# Editing a minibinder against steroid delta-isomerase

The target is steroid delta-isomerase from Pseudomonadota.

Target sequence: MTRAAAERLAEFYATLTPQSLASLADFYAPDARFVDPFNDVTGLDAIAHIFRHMFATVEAPRFEVTSCLAGEREAMLAWTFRFGAGRACREIRGVTQLRFDAGGRVIEHIDHWDPARQLYEHIPLIGCILRTLRHRLAAP

Starting binder: DLGGMSIEEVIQILKDNLRILQLIIRNTDSPFIRRESEDLVYEVKDIVTMAFNKGYLTPQQTRDLMDMADDALFNN

Co-folded model of the target and the binder:
Amino acid sequence: MTRAAAERLAEFYATLTPQSLASLADFYAPDARFVDPFNDVTGLDAIAHIFRHMFATVEAPRFEVTSCLAGEREAMLAWTFRFGAGRACREIRGVTQLRFDAGGRVIEHIDHWDPARQLYEHIPLIGCILRTLRHRLAAP
Amino acid sequence: DLGGMSIEEVIQILKDNLRILQLIIRNTDSPFIRRESEDLVYEVKDIVTMAFNKGYLTPQQTRDLMDMADDALFNN
């Protein structure tokens, strides 16, 4: 029933709030491994910390799962992560690779996305914008 | 003159850039990326100071922006 478990997780992400983190144990095994470009951790407390940090530091975070492919004990979720407001809204696209235990709880979660392409490419643009603003403020 | 932008647009641009820089600083393991990102936060602080001294920002707007910048630098 891996497809049903993957779809439940996709819905959990699509409706994620700080309050819904109380339900994390319903979706993840107690010793689940969670990996993304910045983290490689094990256990529910460490996973919860990652999500709490996201809510504390990122404005208006929203996940949209756009595709779900399920195998026997594995699944892949394609998603879009949006944050920020208005015309400053930013978007990261990625894929989550999942493995499940027999009870349908995640034992391994690996996010694949490219920080260099999707975040770090912003650094030169930010520099240009700030230098333009500084120049305009310095003008008499 | 802000080149046709309102001060509210400038404030939003600064806030959005600070949020991106904060995310990068807190999550990168590259000393080079961290240093470049931190340097840009300091450039934001300079810009905020200039805008305040020129009368574009209220004291509250200035404090809010400086607090966000300090969070990006020191609360990672």

All structures here are predicted, and every binding outcome is computed from them rather than measured.

## The face of helix 1

The I13L/R19K mutant of the binder keeps about the same predicted affinity. Both helix 1 edits preserve side-chain character, and the binder has no reliable placement on the target before or after. The starting sequence remains the template, meaning the best design so far.

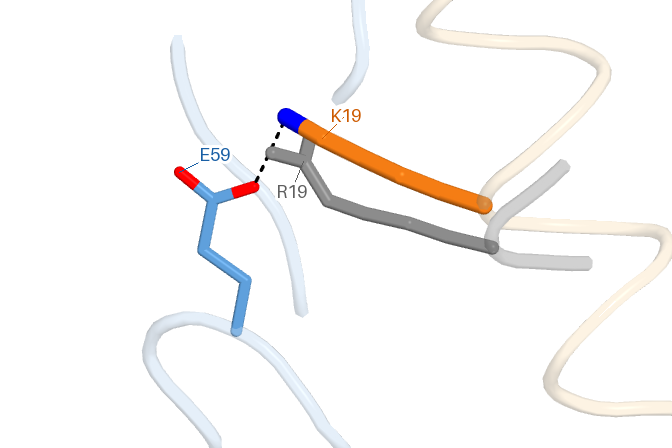
R19K near target E59, with the old side chain in gray, the new one in orange and target residues in blue. Each close-up shows one of several predicted models, with close polar atoms joined by dashes; the description keeps to bonds found in a majority of the models.

D1S/N17E/R19E/L23M gives a predicted affinity gain and becomes the template. The binder now docks in a defined way. Its N-terminal S1 makes a backbone hydrogen bond with target A139. On helix 1, E17 forms a salt bridge with target R90 and touches I126, while M23 settles against the hydrophobic V58, F83 and L119. Binder E19 contacts target F83 and hydrogen-bonds to the backbone of E59, despite their like charges. No single edit can take the credit.

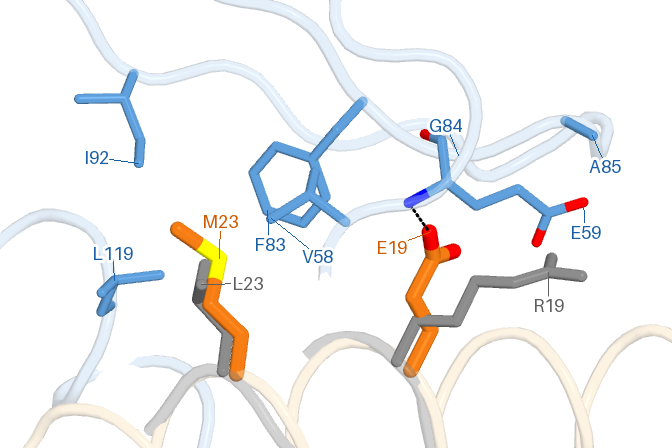
R19E and L23M with target V58, E59, F83 and L119.

For I20P/M23K, the prediction is a setback. Binder I20 lies against target F83, R90, H122 and I126, with M23 on the neighboring hydrophobic patch. Proline disrupts helices and lysine is costly to bury, so either could explain why the docking becomes uncertain.

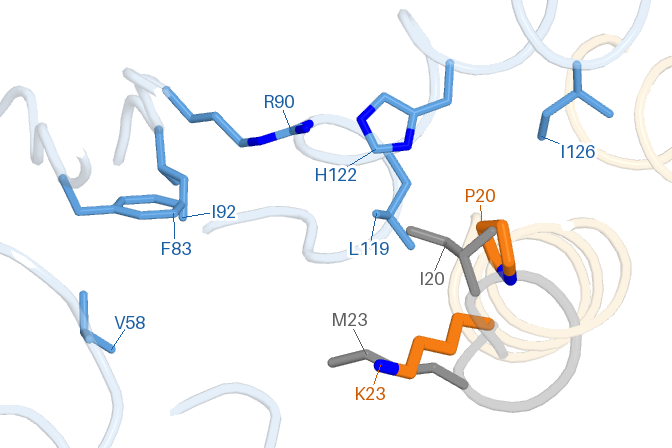
I20P and M23K with target V58, F83, R90, L119 and I126.

E17W/S37F pushes predicted binding sharply downward, leaving no dependable pose. Tryptophan cannot replace the salt bridge from E17 to target R90. On helix 2, S37 only grazes target I123, and phenylalanine may not fit there.

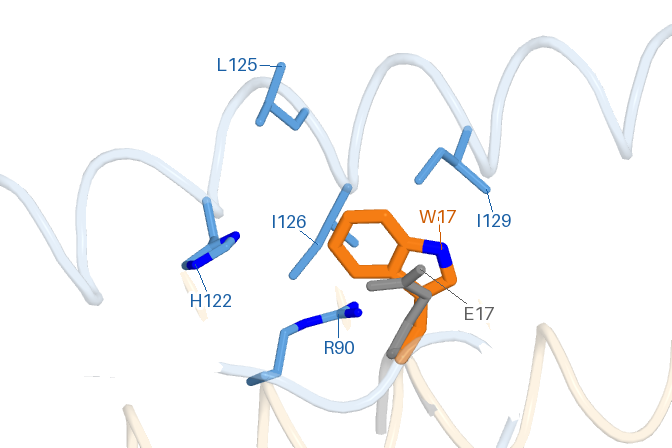
E17W overlaid on the template's pose, with target R90, I126 and I129.

L21F is predicted to be strongly affinity-lowering. Binder L21 rests on target I126, and this edit alone unsettles the complex. Both side chains are hydrophobic, so the likely problem is the size and shape of the ring.

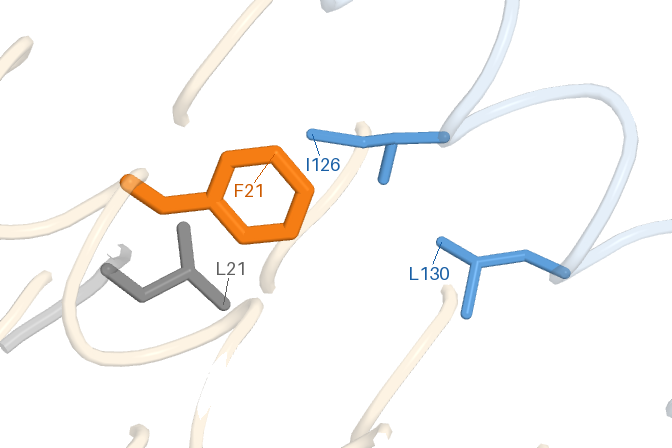
L21F with target I126 and L130.

## Helix 2 and its hydrophobic contacts

The L40G/D46I mutant loses predicted affinity and no longer docks convincingly. In the template, L40 covers target I123, I126 and L130, and D46 pairs with target R134. Glycine removes the packing side chain and tends to destabilize helices, while isoleucine removes the charge.

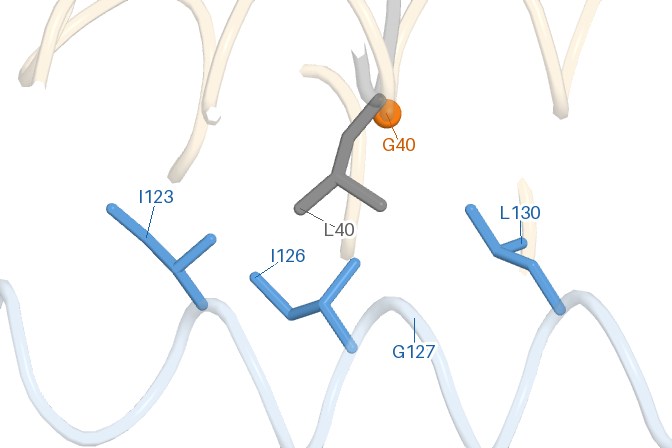
L40G with target I123, I126 and L130.

I33E/L40E brings a predicted loss, again without a settled pose. Binder I33 sits against target Y120 and I123, continuing the surface that L40 covers. Carboxylates would probably give up water here with little in return.

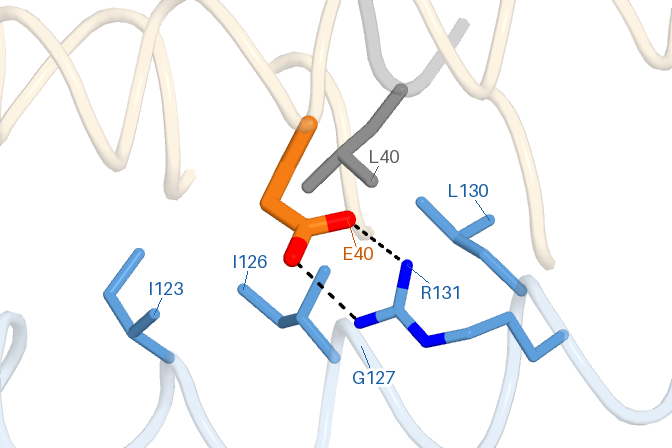
L40E with target I123, I126, L130 and R131.

## Helix 1 and the loop that follows it

D16L/E19R/I20D/S37V is modelled as a setback, with the placement now in doubt. Binder D16 and S37 make only glancing contacts, whereas E19 hydrogen-bonds to the backbone of target E59 and I20 lies between target F83 and I126. An acid in that nonpolar spot is a plausible culprit, but the edits cannot be separated.

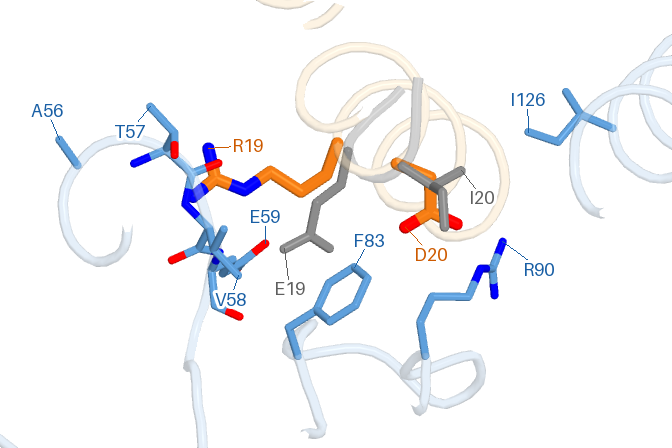
I20D and E19R overlaid on the template's pose, with target E59, F83, R90 and I126.

Basically, E17L/E19M pushes predicted binding downward. The nonpolar replacements can supply neither the salt bridge to target R90 nor the side-chain hydrogen bond to the E59 backbone, and no clear pose survives.

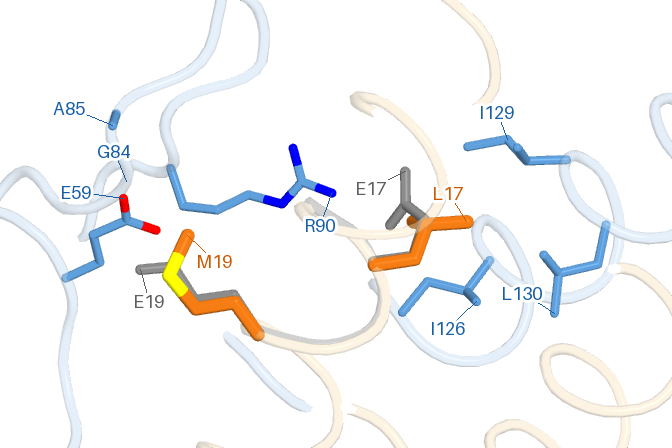
E19M and E17L overlaid on the template's pose, with target E59, R90 and I126.

E17N/E36Y comes out as affinity-lowering in the prediction, and its docking is unresolved. Asparagine is polar but shorter and neutral, so it cannot form the salt bridge to target R90. Binder E36 merely brushes target I123, though the bulk of tyrosine could also contribute.

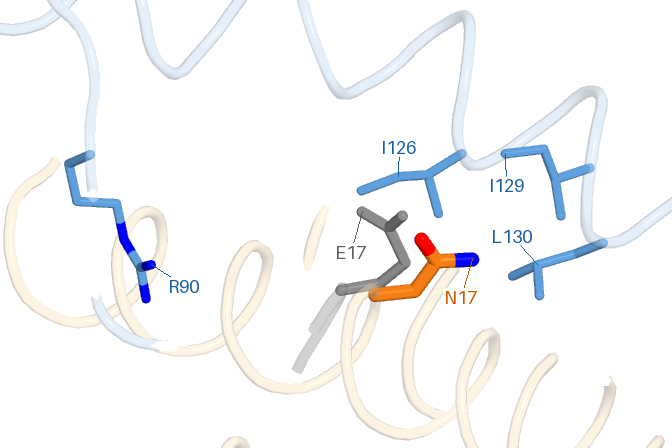
E17N with target R90, I126 and I129.

The I20K/I24T mutant is expected to lose affinity. Lysine puts a positive charge where I20 touches target R90 and the hydrophobic F83 and I126. Threonine is smaller and more polar than I24, which nestles against target L119, Y120 and I123. Either may account for the loss of a stable placement.

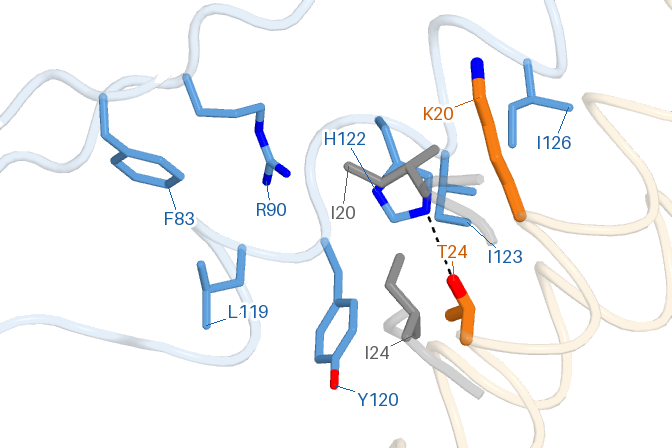
I20K and I24T with target F83, R90, L119, Y120 and I123.

I24S/T28Y leads to a predicted drop in affinity, with no trustworthy pose. Serine strips most of the nonpolar surface from position 24. In the following loop, T28 touches and hydrogen-bonds to target Y120, a geometry that the much longer tyrosine is unlikely to reproduce.

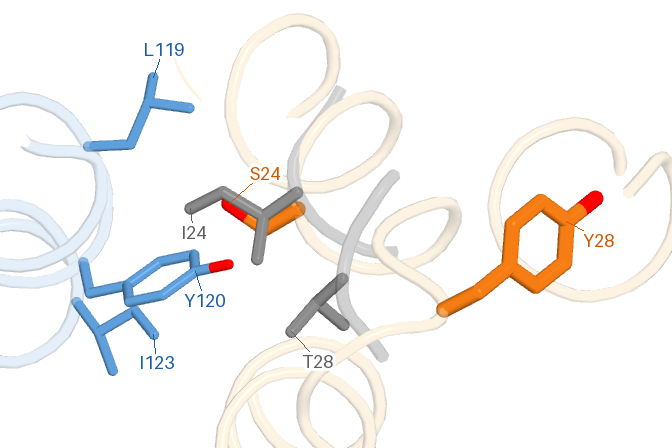
I24S and T28Y overlaid on the template's pose, with target L119, Y120 and I123.

The computed verdict on Q12P/I20K is a setback. Binder Q12 lies against target G86, and proline there may distort helix 1. Lysine again replaces the hydrophobic I20, and the docking again becomes unreliable, although I20K is never tested alone.

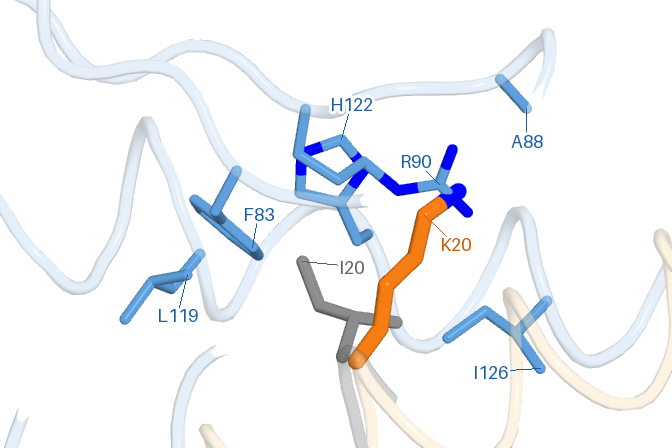
I20K overlaid on the template's pose, with target F83, R90, H122 and I126.

I20M pushes predicted binding upward, and this mutant becomes the template. Methionine keeps isoleucine's contacts with target F83, R90, H122 and I126 and also reaches L119. A flexible, uncharged chain appears to fill this space better, even though binder E19 loses its hydrogen bond to the target E59 backbone.

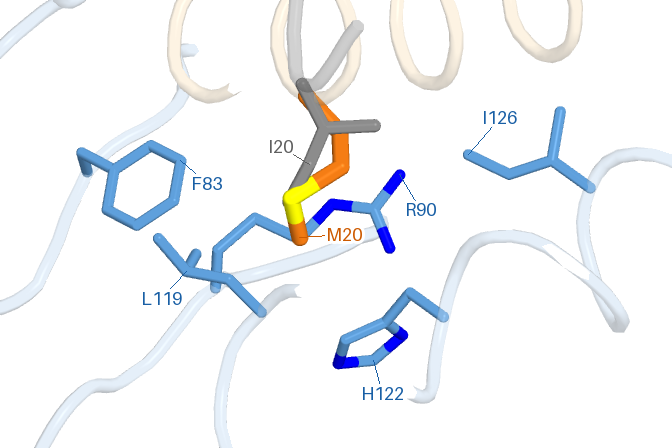
I20M with target F83, R90, L119, H122 and I126.

T28S is modelled as affinity-lowering. Serine still touches target Y120, but the hydrogen bond disappears even though a hydroxyl remains. Threonine's methyl group may help hold that hydroxyl in position.

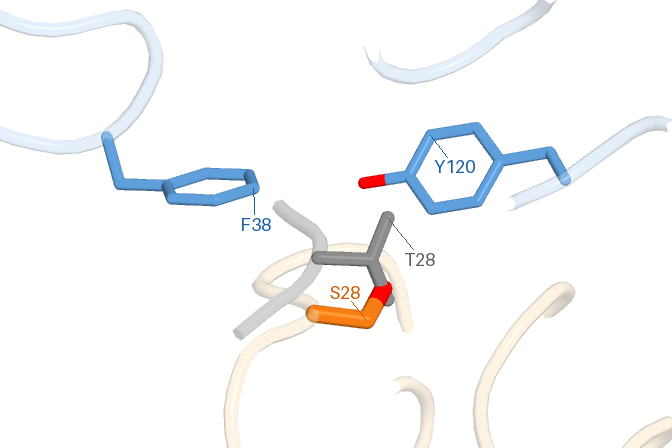
T28S with target F38 and Y120.

## The edges of the interface

The R26N/K54R mutant gains predicted affinity and takes over as the template. At the end of helix 1, N26 keeps the contact with target T57 and adds a hydrogen bond involving the backbone with target H53. On helix 2, K54 touches target L137 and hydrogen-bonds to its backbone, whereas R54 bonds to the backbone of L137, A138 and A139. Arginine's broad guanidinium group suits such a run of carbonyls. Binder E19 also picks up target G84, and how the gain divides between the edits is unknown.

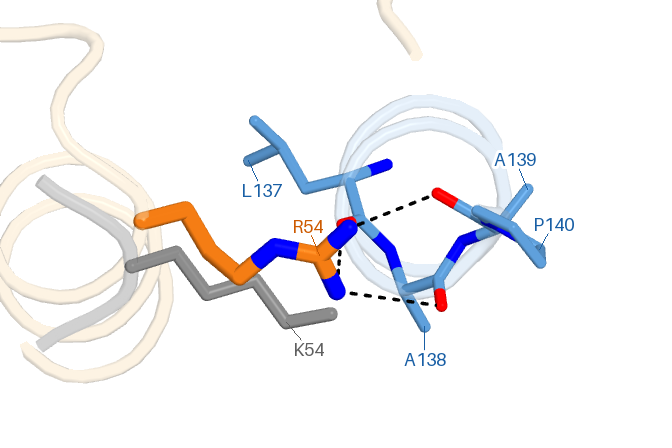
K54R with target L137, A138, A139 and P140.

E43D results in a predicted affinity loss. Binder E43 only skims target L130 and R134, while D43 forms a salt bridge with R134, so the contacts do not explain the result. Aspartate's weaker preference for helices is one possibility.

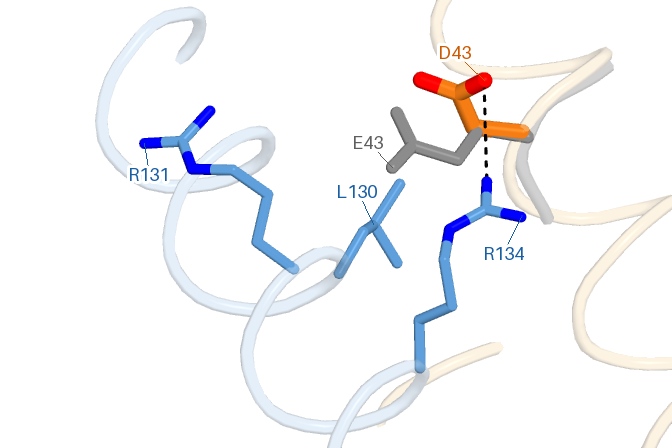
E43D with target L130, R131 and R134.

E19D/A72V is a computed improvement and is carried forward. The shorter D19 keeps the contact with target G84 and no longer sits close to the like-charged E59, though it gives up a hydrogen bond to the A85 backbone. Position 72, on helix 3, has no persistent target contact either way. Relief of repulsion is a reasonable guess, but neither edit is isolated.

Nearby contacts shift too. Binder M23 trades target L119 for F81, and N27 reaches target W113. Binder N26 swaps its H53 bond and T57 packing for a hydrogen bond to T57.

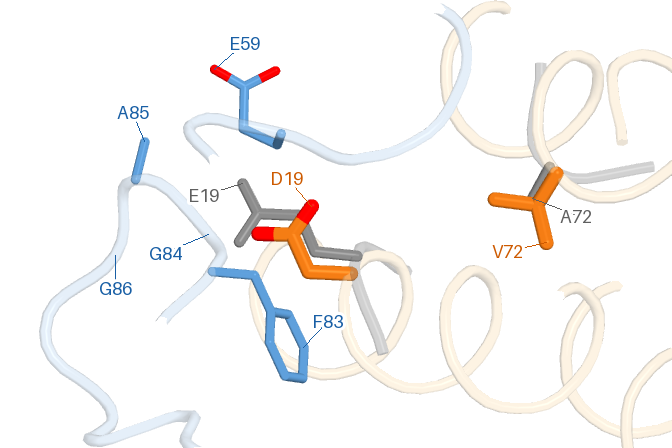
E19D and A72V, with target E59, F83, G84 and A85.

E17L/R54E pushes predicted binding far downward, and the binder loses its defined placement. Leucine might still touch target I126 and I129, but it cannot pair with R90. Glutamate cannot donate the hydrogen bonds that R54 makes to the backbone of target L137 and A139. Polar anchors on both helices go at once.

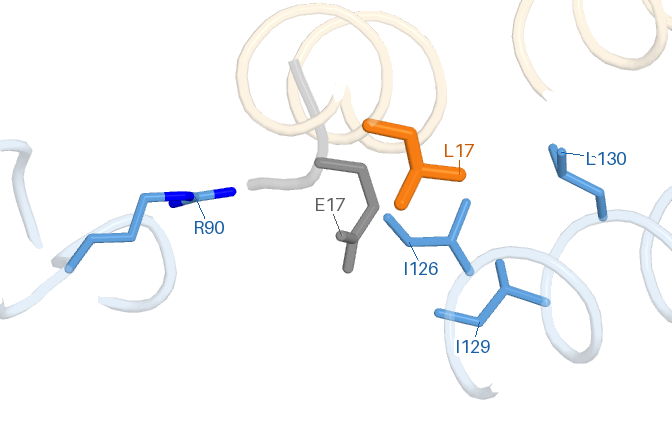
E17L with target R90, I126, I129 and L130.

## The whole interface

The best design is the E19D/A72V template, which carries D1S, N17E, R19D, I20M, L23M, R26N, K54R and A72V relative to the start. It is predicted to bind far better than the starting binder, with a confidently modelled interface.

Final binder: SLGGMSIEEVIQILKDELDMLQMIINNTDSPFIRRESEDLVYEVKDIVTMAFNRGYLTPQQTRDLMDMADDVLFNN

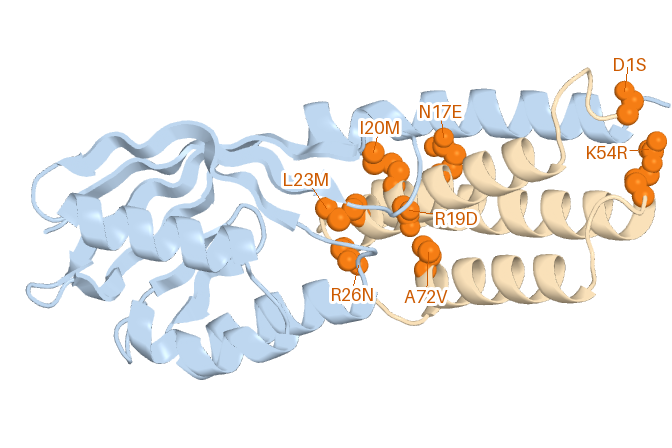
The final complex, with the target in pale blue, the binder in pale orange and side chains that differ from the start as orange spheres.

The predictions favor a continuous hydrophobic face. Binder M20 and M23 cover the region around target F83, while L21, I24, I33 and L40 cover the stretch from L119 to L130. Methionine beats isoleucine at position 20, and leucine clearly beats phenylalanine at 21. Binder V10, L14, V44, I47, M50 and A51 extend this face across target L130, L133 and L137, though none is tested by an edit.

Around that face, the models favor specific polar partners: glutamate at 17 for target R90, threonine at 28 for target Y120, and arginine at 54 for the backbone near target L137. The short D19 beside target G84 and N26 at target T57 also fit. Of these, only T28 is tested on its own.

The predictions argue against charged or small polar residues in the hydrophobic face, proline or glycine within the helices, and dropping the acid at 17. As E43D shows, an extra salt bridge does not guarantee better predicted binding.